# A nanobody against a STAS/SEC14 domain protein from *Plesiocystis pacifica*

Target, a STAS/SEC14 domain-containing protein: MEHRVDLEEGGILHIRVRGTLSPEDVTQIAARMREAFSGGDQRLVLMDQREAEPRFSREARKAIQREAPELVWDRGGLYGLTHFNRMISRVIVGLVGRSKETRFFDTEDEARAWLRAGMAPRDPP

Starting nanobody: QVQLQESGGGLVQPGGSLTLSCAASGYSISGYIMGWFRQAPGKENEGVAAIAWIGGLTTYADSVKGRFTISRDNAKDTVYLRMNSLKPEDTAIYYCASIPVSFDVDSDGIYWGQGTQVTVSS

Co-folded model of the target and the binder:
């Protein structure tokens, strides 16, 4: 799998998408998200989309629908999308009712800043 | 044979209005996100507006919010872009696209139209 899913020490799940997502990729990502967030912690996702391809086979689209209950977060910061991919993603995110917890950024640093800002209200030192 | 075809482009003065149409033939646009995209000379393709296949949800580029309106008529397999308060920076070739999202559609590919020129000039 060319994609990467890494839970960082600070509690951000870093997902990097490369190319297209197969149905198997969707299933594996959902499983890794489930494992990463099983402790009930705030679910923070950083999604690197710089090399993502916006094409999904019918089978991949079915897998996304099947796994949708597990593909959730409290904050999801996506970065690196082309204007095309960002426009399409905004429609999908809005249609599934997740616009408040999902934001799009040009850079990783911007996305991380927003994710970290979401951490402060739960457990400030 | 599946096809998207744009129409309604042309030359218009700043502040003017145009309505673009994009008609699909050979397939139903039900189950697709429909979008309008534009490319000015020497620039990358830019998303202008998109509309969901269900529920009427729309999204717009910040540069066109409040001026442009996307709508769809699935019975006619047609999507529209109503453009008001046009500016010189809106000059571009405008493309319609259909993006498969619903698992009810068999296509894996994005269909693109051939484009229609919009020129906003004094």
């Amino acid at each position: 799998m060319e994609h990467r899913v890494d839970l960082e020490e600070g509690g951000i799940l870093h997902i990097r998408v490369r190319g297209t997502l197969s149905p198997e990729d969707v299933t594996q990502i959902a499983a890794r998200m489930r494992e990463a967030f099983s402790g009930g912690d705030q679910r923070l996702v950083l999604m690197d989309q710089r090399e993502a391809e916006p094409r999904f086979s019918r089978e991949a689209r079915k897998a996304i629908q099947r796994e949708a209950p597990e593909l959730v977060w409290d904050r999801g910061g996506l970065y690196g999308l082309t204007h095309f991919n960002r426009m399409i993603s905004r429609v999908i995110v809005g249609l599934v009712g997740r616009s408040k917890e999902t934001r799009f950024f040009d850079t990783e640093d911007e996305a991380r800043a927003w994710l970290r800002a979401g951490m402060a209200p739960r457990d400030p030192p | 044979q599946v096809q998207l075809q744009e129409s309604g482009g042309g030359l218009v003065q700043p502040g003017g209005s145009l309505t673009l149409s994009c008609a699909a033939s050979g397939y139903s646009i039900s189950g697709y996100i429909m979008g309008w995209f534009r490319q000015a000379p020497g620039k990358e393709n830019e998303g202008v507006a998109a509309i969901a296949w269900i529920g009427g949800l729309t999204t717009y580029a910040d540069s066109v919010k409040g001026r442009f309106t996307i709508s769809r008529d699935n019975a006619k397999d047609t999507v529209y872009l109503r453009m008001n308060s046009l500016k010189p920076e809106d000059t571009a070739i405008y493309y319609c696209a259909s993006i498969p999202v619903s698992f009810d559609v068999d296509s894996d590919g994005i269909y693109w139209g051939q484009g229609t020129q919009v020129t906003v000039s004094s």

The target's site has two halves. One is a hydrophobic helical patch formed by Phe84, Met87, Ile88, Val91, Ile92, Gly94 and Leu95. The other is a basic loop and helix carrying Arg55, Ser57, Arg58, Arg61, Lys62 and Gln65. The nanobody covers the first with residues from all three CDRs and its framework, and the second with CDR3.

Every structure and effect described here comes from computer modelling of the interface, with nothing measured. Numbering is sequential along each chain, and all mutations are in the nanobody.

## The CDR3 and CDR2 loops

The first candidate changes aspartate 108 to tyrosine. Asp108 rests against the target's Ser57 and hydrogen bonds to the backbone of its Arg58. Computed binding goes down sharply, and the model cannot place the nanobody reliably. A small acid probably suits this arginine-rich spot better than a bulky neutral ring.

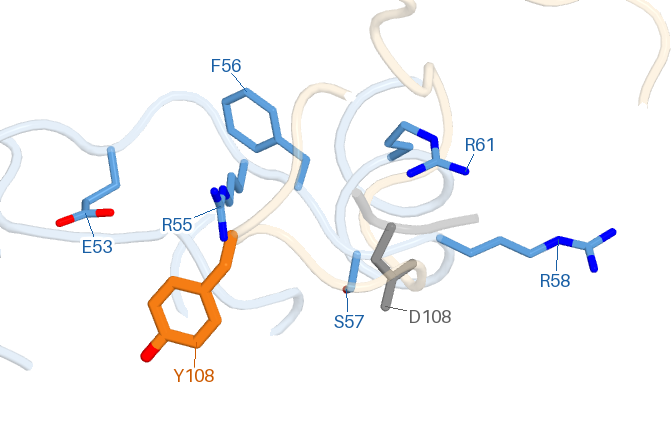
Aspartate 108 to tyrosine on the earlier pose near target Ser57, Arg58 and Arg61, with the old side chain gray, the new one orange and target residues blue. Here and below, any dashes link polar atoms that lie close in one sampled model; the text counts only contacts that most of the models share.

Next is isoleucine 54 to phenylalanine, at a CDR2 position touching the target's Leu95. Predicted binding is reduced, and the placement becomes uncertain. Both residues are hydrophobic, so the rigid ring's shape may be the problem.

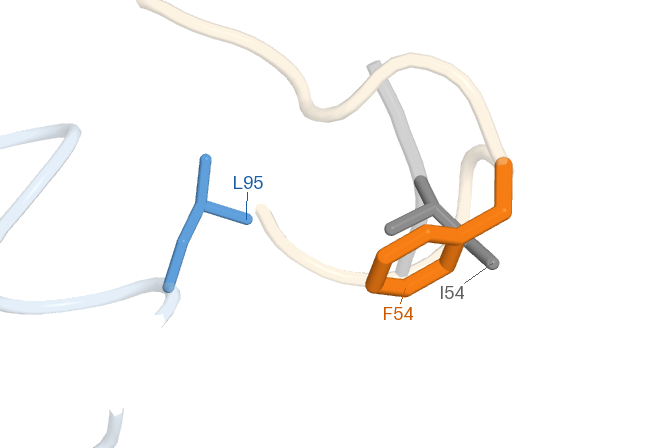
Isoleucine 54 to phenylalanine beside target Leu95.

Valine 101 to threonine alters a CDR3 residue that only grazes the target's Arg61. The modelled interface deteriorates badly, with no dependable arrangement. So little contact does not explain this, though swapping a methyl for a hydroxyl might unsettle the loop's fold.

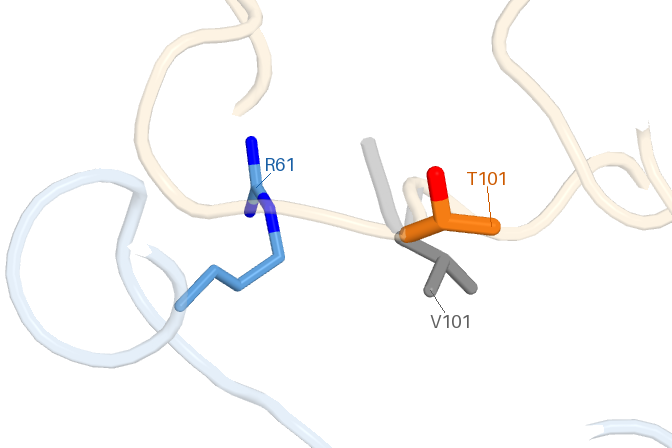
Valine 101 to threonine on the earlier pose, near target Arg61.

Alanine 52 to glutamate replaces a small CDR2 side chain lying against the target's Leu95. This is predicted to diminish binding and leaves the complex ill defined. The likely cost is crowding a charge into nonpolar surroundings.

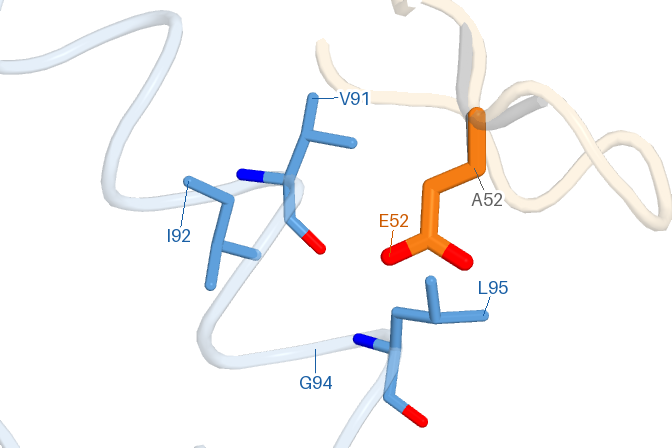
Alanine 52 to glutamate on the earlier pose, by target Val91, Ile92, Gly94 and Leu95.

## Across the hydrophobic patch

One candidate combines alanine 50 to valine, leucine 57 to phenylalanine and isoleucine 99 to arginine. On the target, Ala50 touches Met87, Leu57 meets Val91 and Gly94, and Ile99 sits against Phe84 and Ile88. Computed binding goes down steeply, and no trustworthy pose emerges. A buried arginine is a plausible culprit, but the three effects cannot be separated.

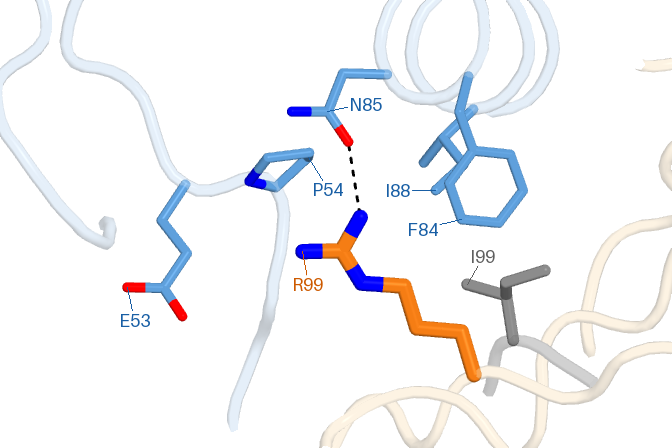
Isoleucine 99 to arginine near target Phe84 and Ile88.

Another makes isoleucine 54 to tryptophan, threonine 59 to glutamate and valine 101 to glutamate. The original residues meet the target at Leu95, at Met87 and Val91, and faintly at Arg61, respectively. Predicted binding is greatly reduced, with the nanobody's position unresolved. The large ring or either new charge could be responsible.

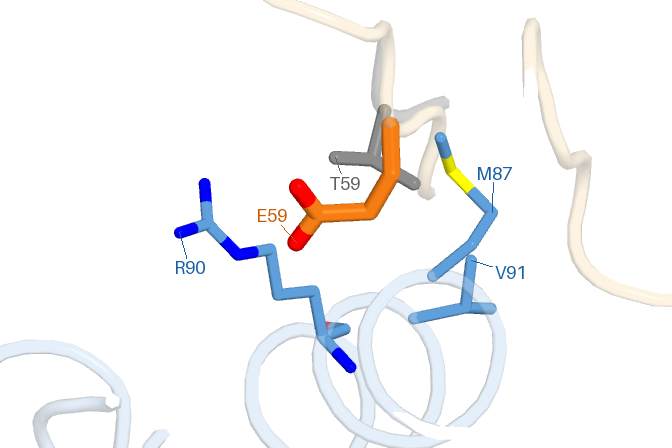
Threonine 59 to glutamate on the earlier pose, near target Met87, Arg90 and Val91.

## CDR3 beside the target's arginines

Aspartate 106 to glutamine changes a residue that forms a salt bridge with the target's Arg58. The modelled interface deteriorates, and its geometry is no longer certain. Glutamine can hydrogen bond but is neutral, which suggests the charge matters.

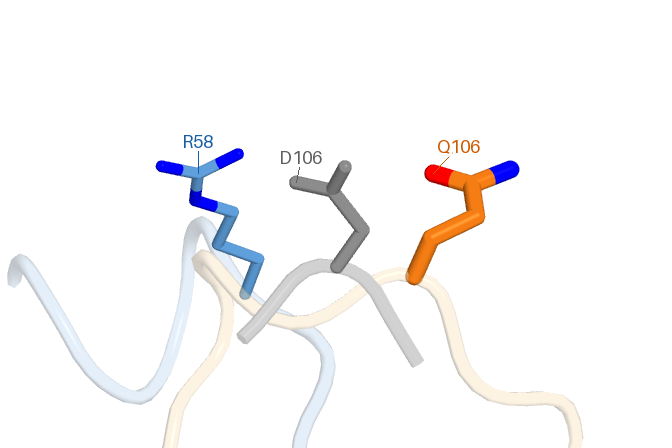
Aspartate 106 to glutamine on the earlier pose, beside target Arg58.

Serine 107 to isoleucine comes next. Ser107 hydrogen bonds through its backbone to the target's Arg61. Computed binding goes down, again without a reliable placement. Isoleucine has the same backbone groups, so its branched bulk may be distorting the loop. The starting design remains the running best.

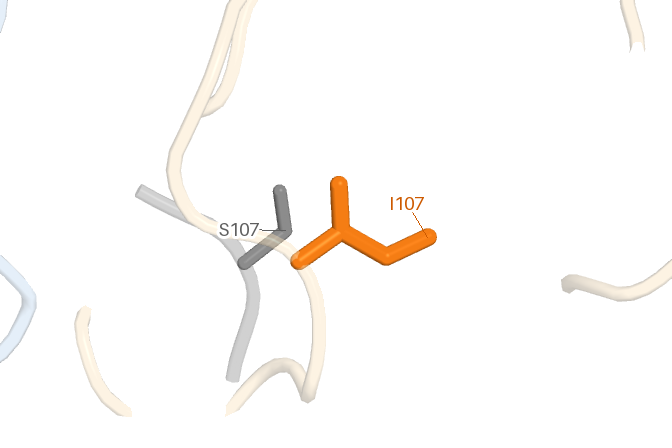
Serine 107 to isoleucine on the earlier pose, with no target residue close enough to draw.

## Position 57 in CDR2

Leucine 57 to tyrosine is tried alone, where the leucine contacts the target's Val91 and Gly94. Predicted binding is improved, making this the running best. Tyr57 keeps both contacts and also reaches the target's Leu95. Glycine leaves a flat spot on a helix, which a ring can plausibly cover well.

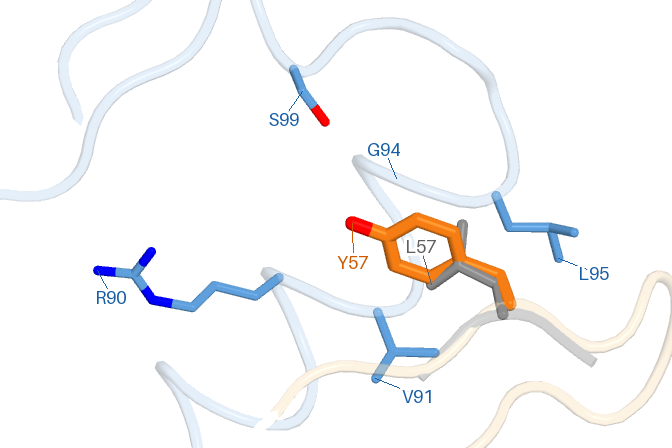
Leucine 57 to tyrosine by target Val91, Gly94 and Leu95.

Tyrosine 57 to phenylalanine then removes the hydroxyl from the ring touching those three target residues. Predicted binding is essentially unchanged, and Tyr57 stays. Phe57 retains only the Gly94 contact, so the ring over that glycine seems to count for more than the hydroxyl or the extra reach.

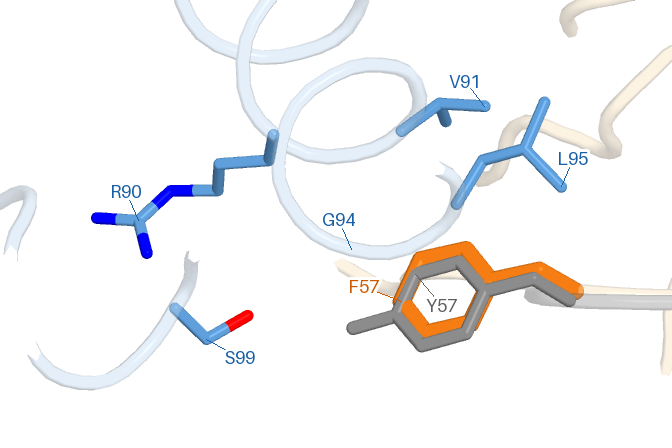
Tyrosine 57 to phenylalanine by target Val91, Gly94 and Leu95.

## Both halves of the site

Aspartate 104 to glutamate lengthens a CDR3 acid that just brushes the target's Arg58. Computed binding goes up, and the mutation joins the running best. Glu104 has no consistent target contact, and a backbone hydrogen bond from the nanobody's Val101 to the target's Arg61 disappears. The contacts do not account for the gain.

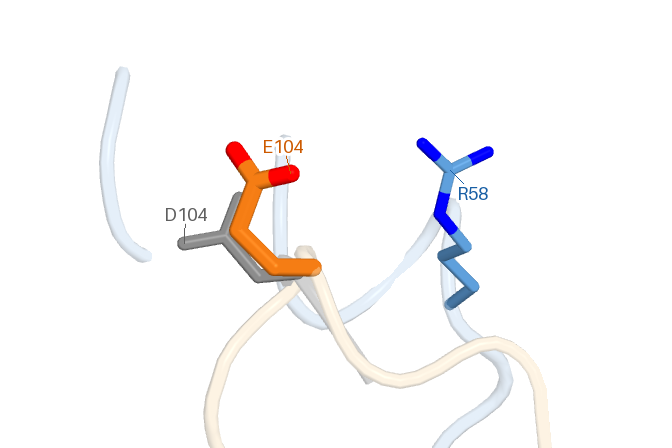
Aspartate 104 to glutamate near target Arg58.

The following candidate carries isoleucine 33 to threonine, tyrosine 57 to arginine and serine 107 to alanine. On the target, Ile33 of CDR1 nestles against Ile88, Val91 and Ile92, Tyr57 covers Val91, Gly94 and Leu95, and the Ser107 backbone bonds to Arg61. The modelled interface deteriorates severely, and the nanobody shifts.

Thr33 now touches the target's Leu95, Arg57 bonds to that leucine's backbone, and Ala107 keeps the Arg61 bond. The nanobody's Phe37 slides from target Phe84 to Ile88 and Val91, while its Ala50 and Ala52 lose Met87 and Leu95. Making two patch contacts more polar may loosen the fit, though no mutation is isolated.

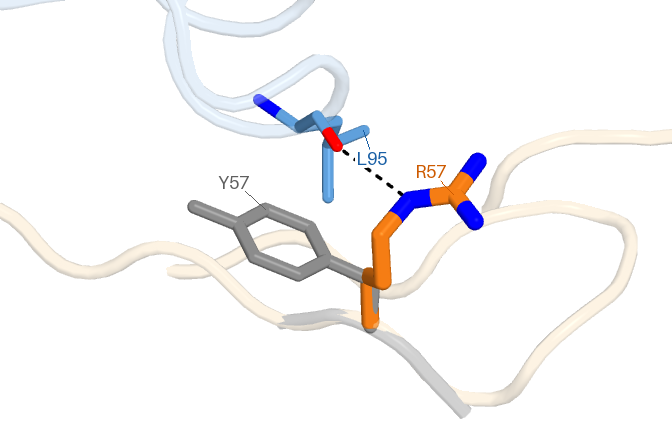
Tyrosine 57 to arginine near target Leu95, with the old binder laid onto the new pose.

Then come isoleucine 54 to methionine, phenylalanine 103 to proline and glycine 109 to aspartate. Ile54 touches the target's Leu95, and Gly109 has no lasting contact. Phe103 bonds through its backbone to the target's Arg58 and leans on Arg61, Lys62 and Gln65. Together they are predicted to boost binding, and all three enter the running best.

Met54 still meets Leu95, Pro103 keeps all but the Arg61 contact, and Asp109 forms a salt bridge with the target's Arg55. The new charge pair, a stiffer loop and a flexible methionine could each help, but their shares are unknown.

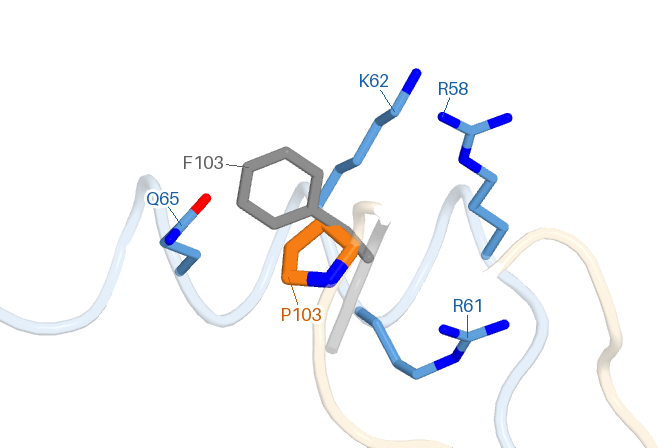
Phenylalanine 103 to proline among target Arg58, Arg61, Lys62 and Gln65.

Serine 102 to threonine adds a methyl to a residue whose backbone bonds to the target's Arg61. Predicted binding is heavily reduced. Thr102 loses that bond and only skims the target's Arg58. The nanobody's Ile33 parts from target Ile88 and Ile92, and its Thr59 from Val91, while new contacts appear at the site's edges. Branching here probably bends CDR3 enough to disturb both halves.

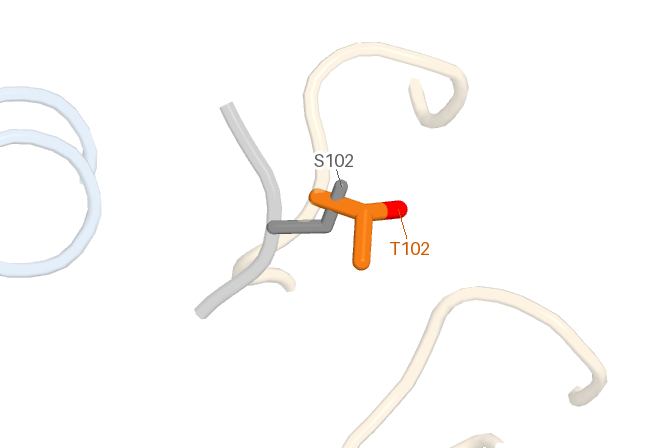
Serine 102 to threonine, with no target residue close enough to draw.

Tryptophan 53 to phenylalanine shrinks a CDR2 ring resting on the target's Leu95. Computed binding goes down a long way. Phe53 touches the target's Gln65 instead, and the nanobody's Met54 also loses Leu95. The larger indole may be what seats CDR2 around that leucine.

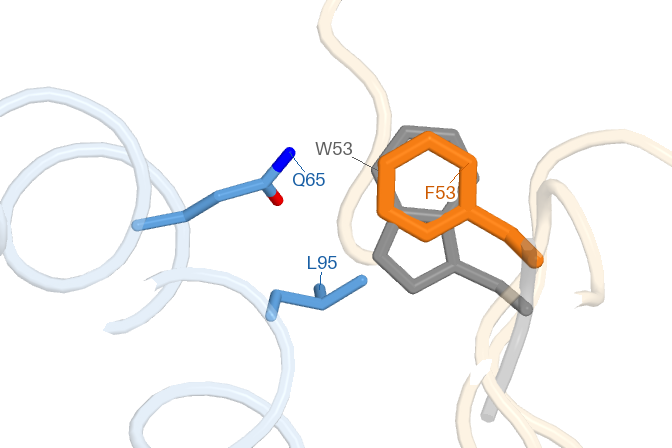
Tryptophan 53 to phenylalanine, with target Gln65 and Leu95.

A further candidate joins tyrosine 57 to threonine, isoleucine 99 to tyrosine and proline 100 to aspartate. On the target, Tyr57 contacts Val91 and Gly94, Ile99 meets Phe84 and Ile88, and Pro100 scarcely reaches Arg61. This is predicted to diminish binding drastically, and the model finds no convincing complex. A lost ring, crowding at position 99 or a looser CDR3 could each contribute.

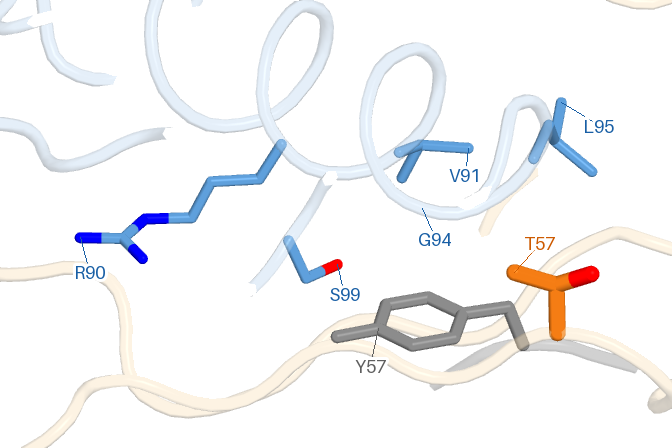
Tyrosine 57 to threonine by target Val91, Gly94 and Leu95.

## What this target wants

The best design overall carries Met54, Tyr57, Pro103, Glu104 and Asp109. Its predicted binding is much improved over the start, and its interface is modelled with confidence.

Final nanobody: QVQLQESGGGLVQPGGSLTLSCAASGYSISGYIMGWFRQAPGKENEGVAAIAWMGGYTTYADSVKGRFTISRDNAKDTVYLRMNSLKPEDTAIYYCASIPVSPEVDSDDIYWGQGTQVTVSS

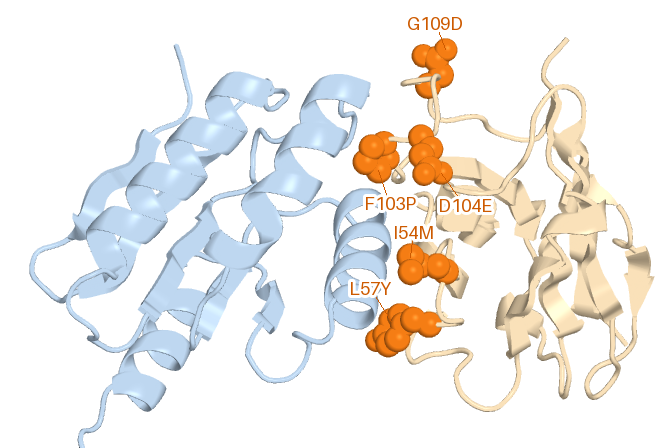
The final complex, with the target pale blue, the nanobody pale orange and side chains that differ from the start as orange spheres.

Over the hydrophobic patch, the predictions favor close, uncharged packing. That means keeping the nanobody's Ile33, Phe37, Ile99, Ile110 and Trp112 on the target's Phe84 to Ile92 stretch, with compact Ala50 and Thr59 beside Met87. Around the target's Gly94 and Leu95, they favor a small residue at nanobody position 52, tryptophan at 53, a nonaromatic hydrophobe at 54 and an aromatic ring at 57.

On the basic half, they favor an acidic CDR3. In the final model, the nanobody's Asp106, Asp108 and Asp109 form salt bridges with the target's Arg58, Arg61 and Arg55, respectively. Backbone bonds from nanobody positions 102, 103, 105 and 107 also hold Arg58 and Arg61.

The predictions argue against neutralizing the nanobody's Asp106 or Asp108, putting charge into the hydrophobic patch, or placing branched side chains at 102 and 107. Even conservative swaps at its Val101, Ser102 and Trp53 carry a large computed cost.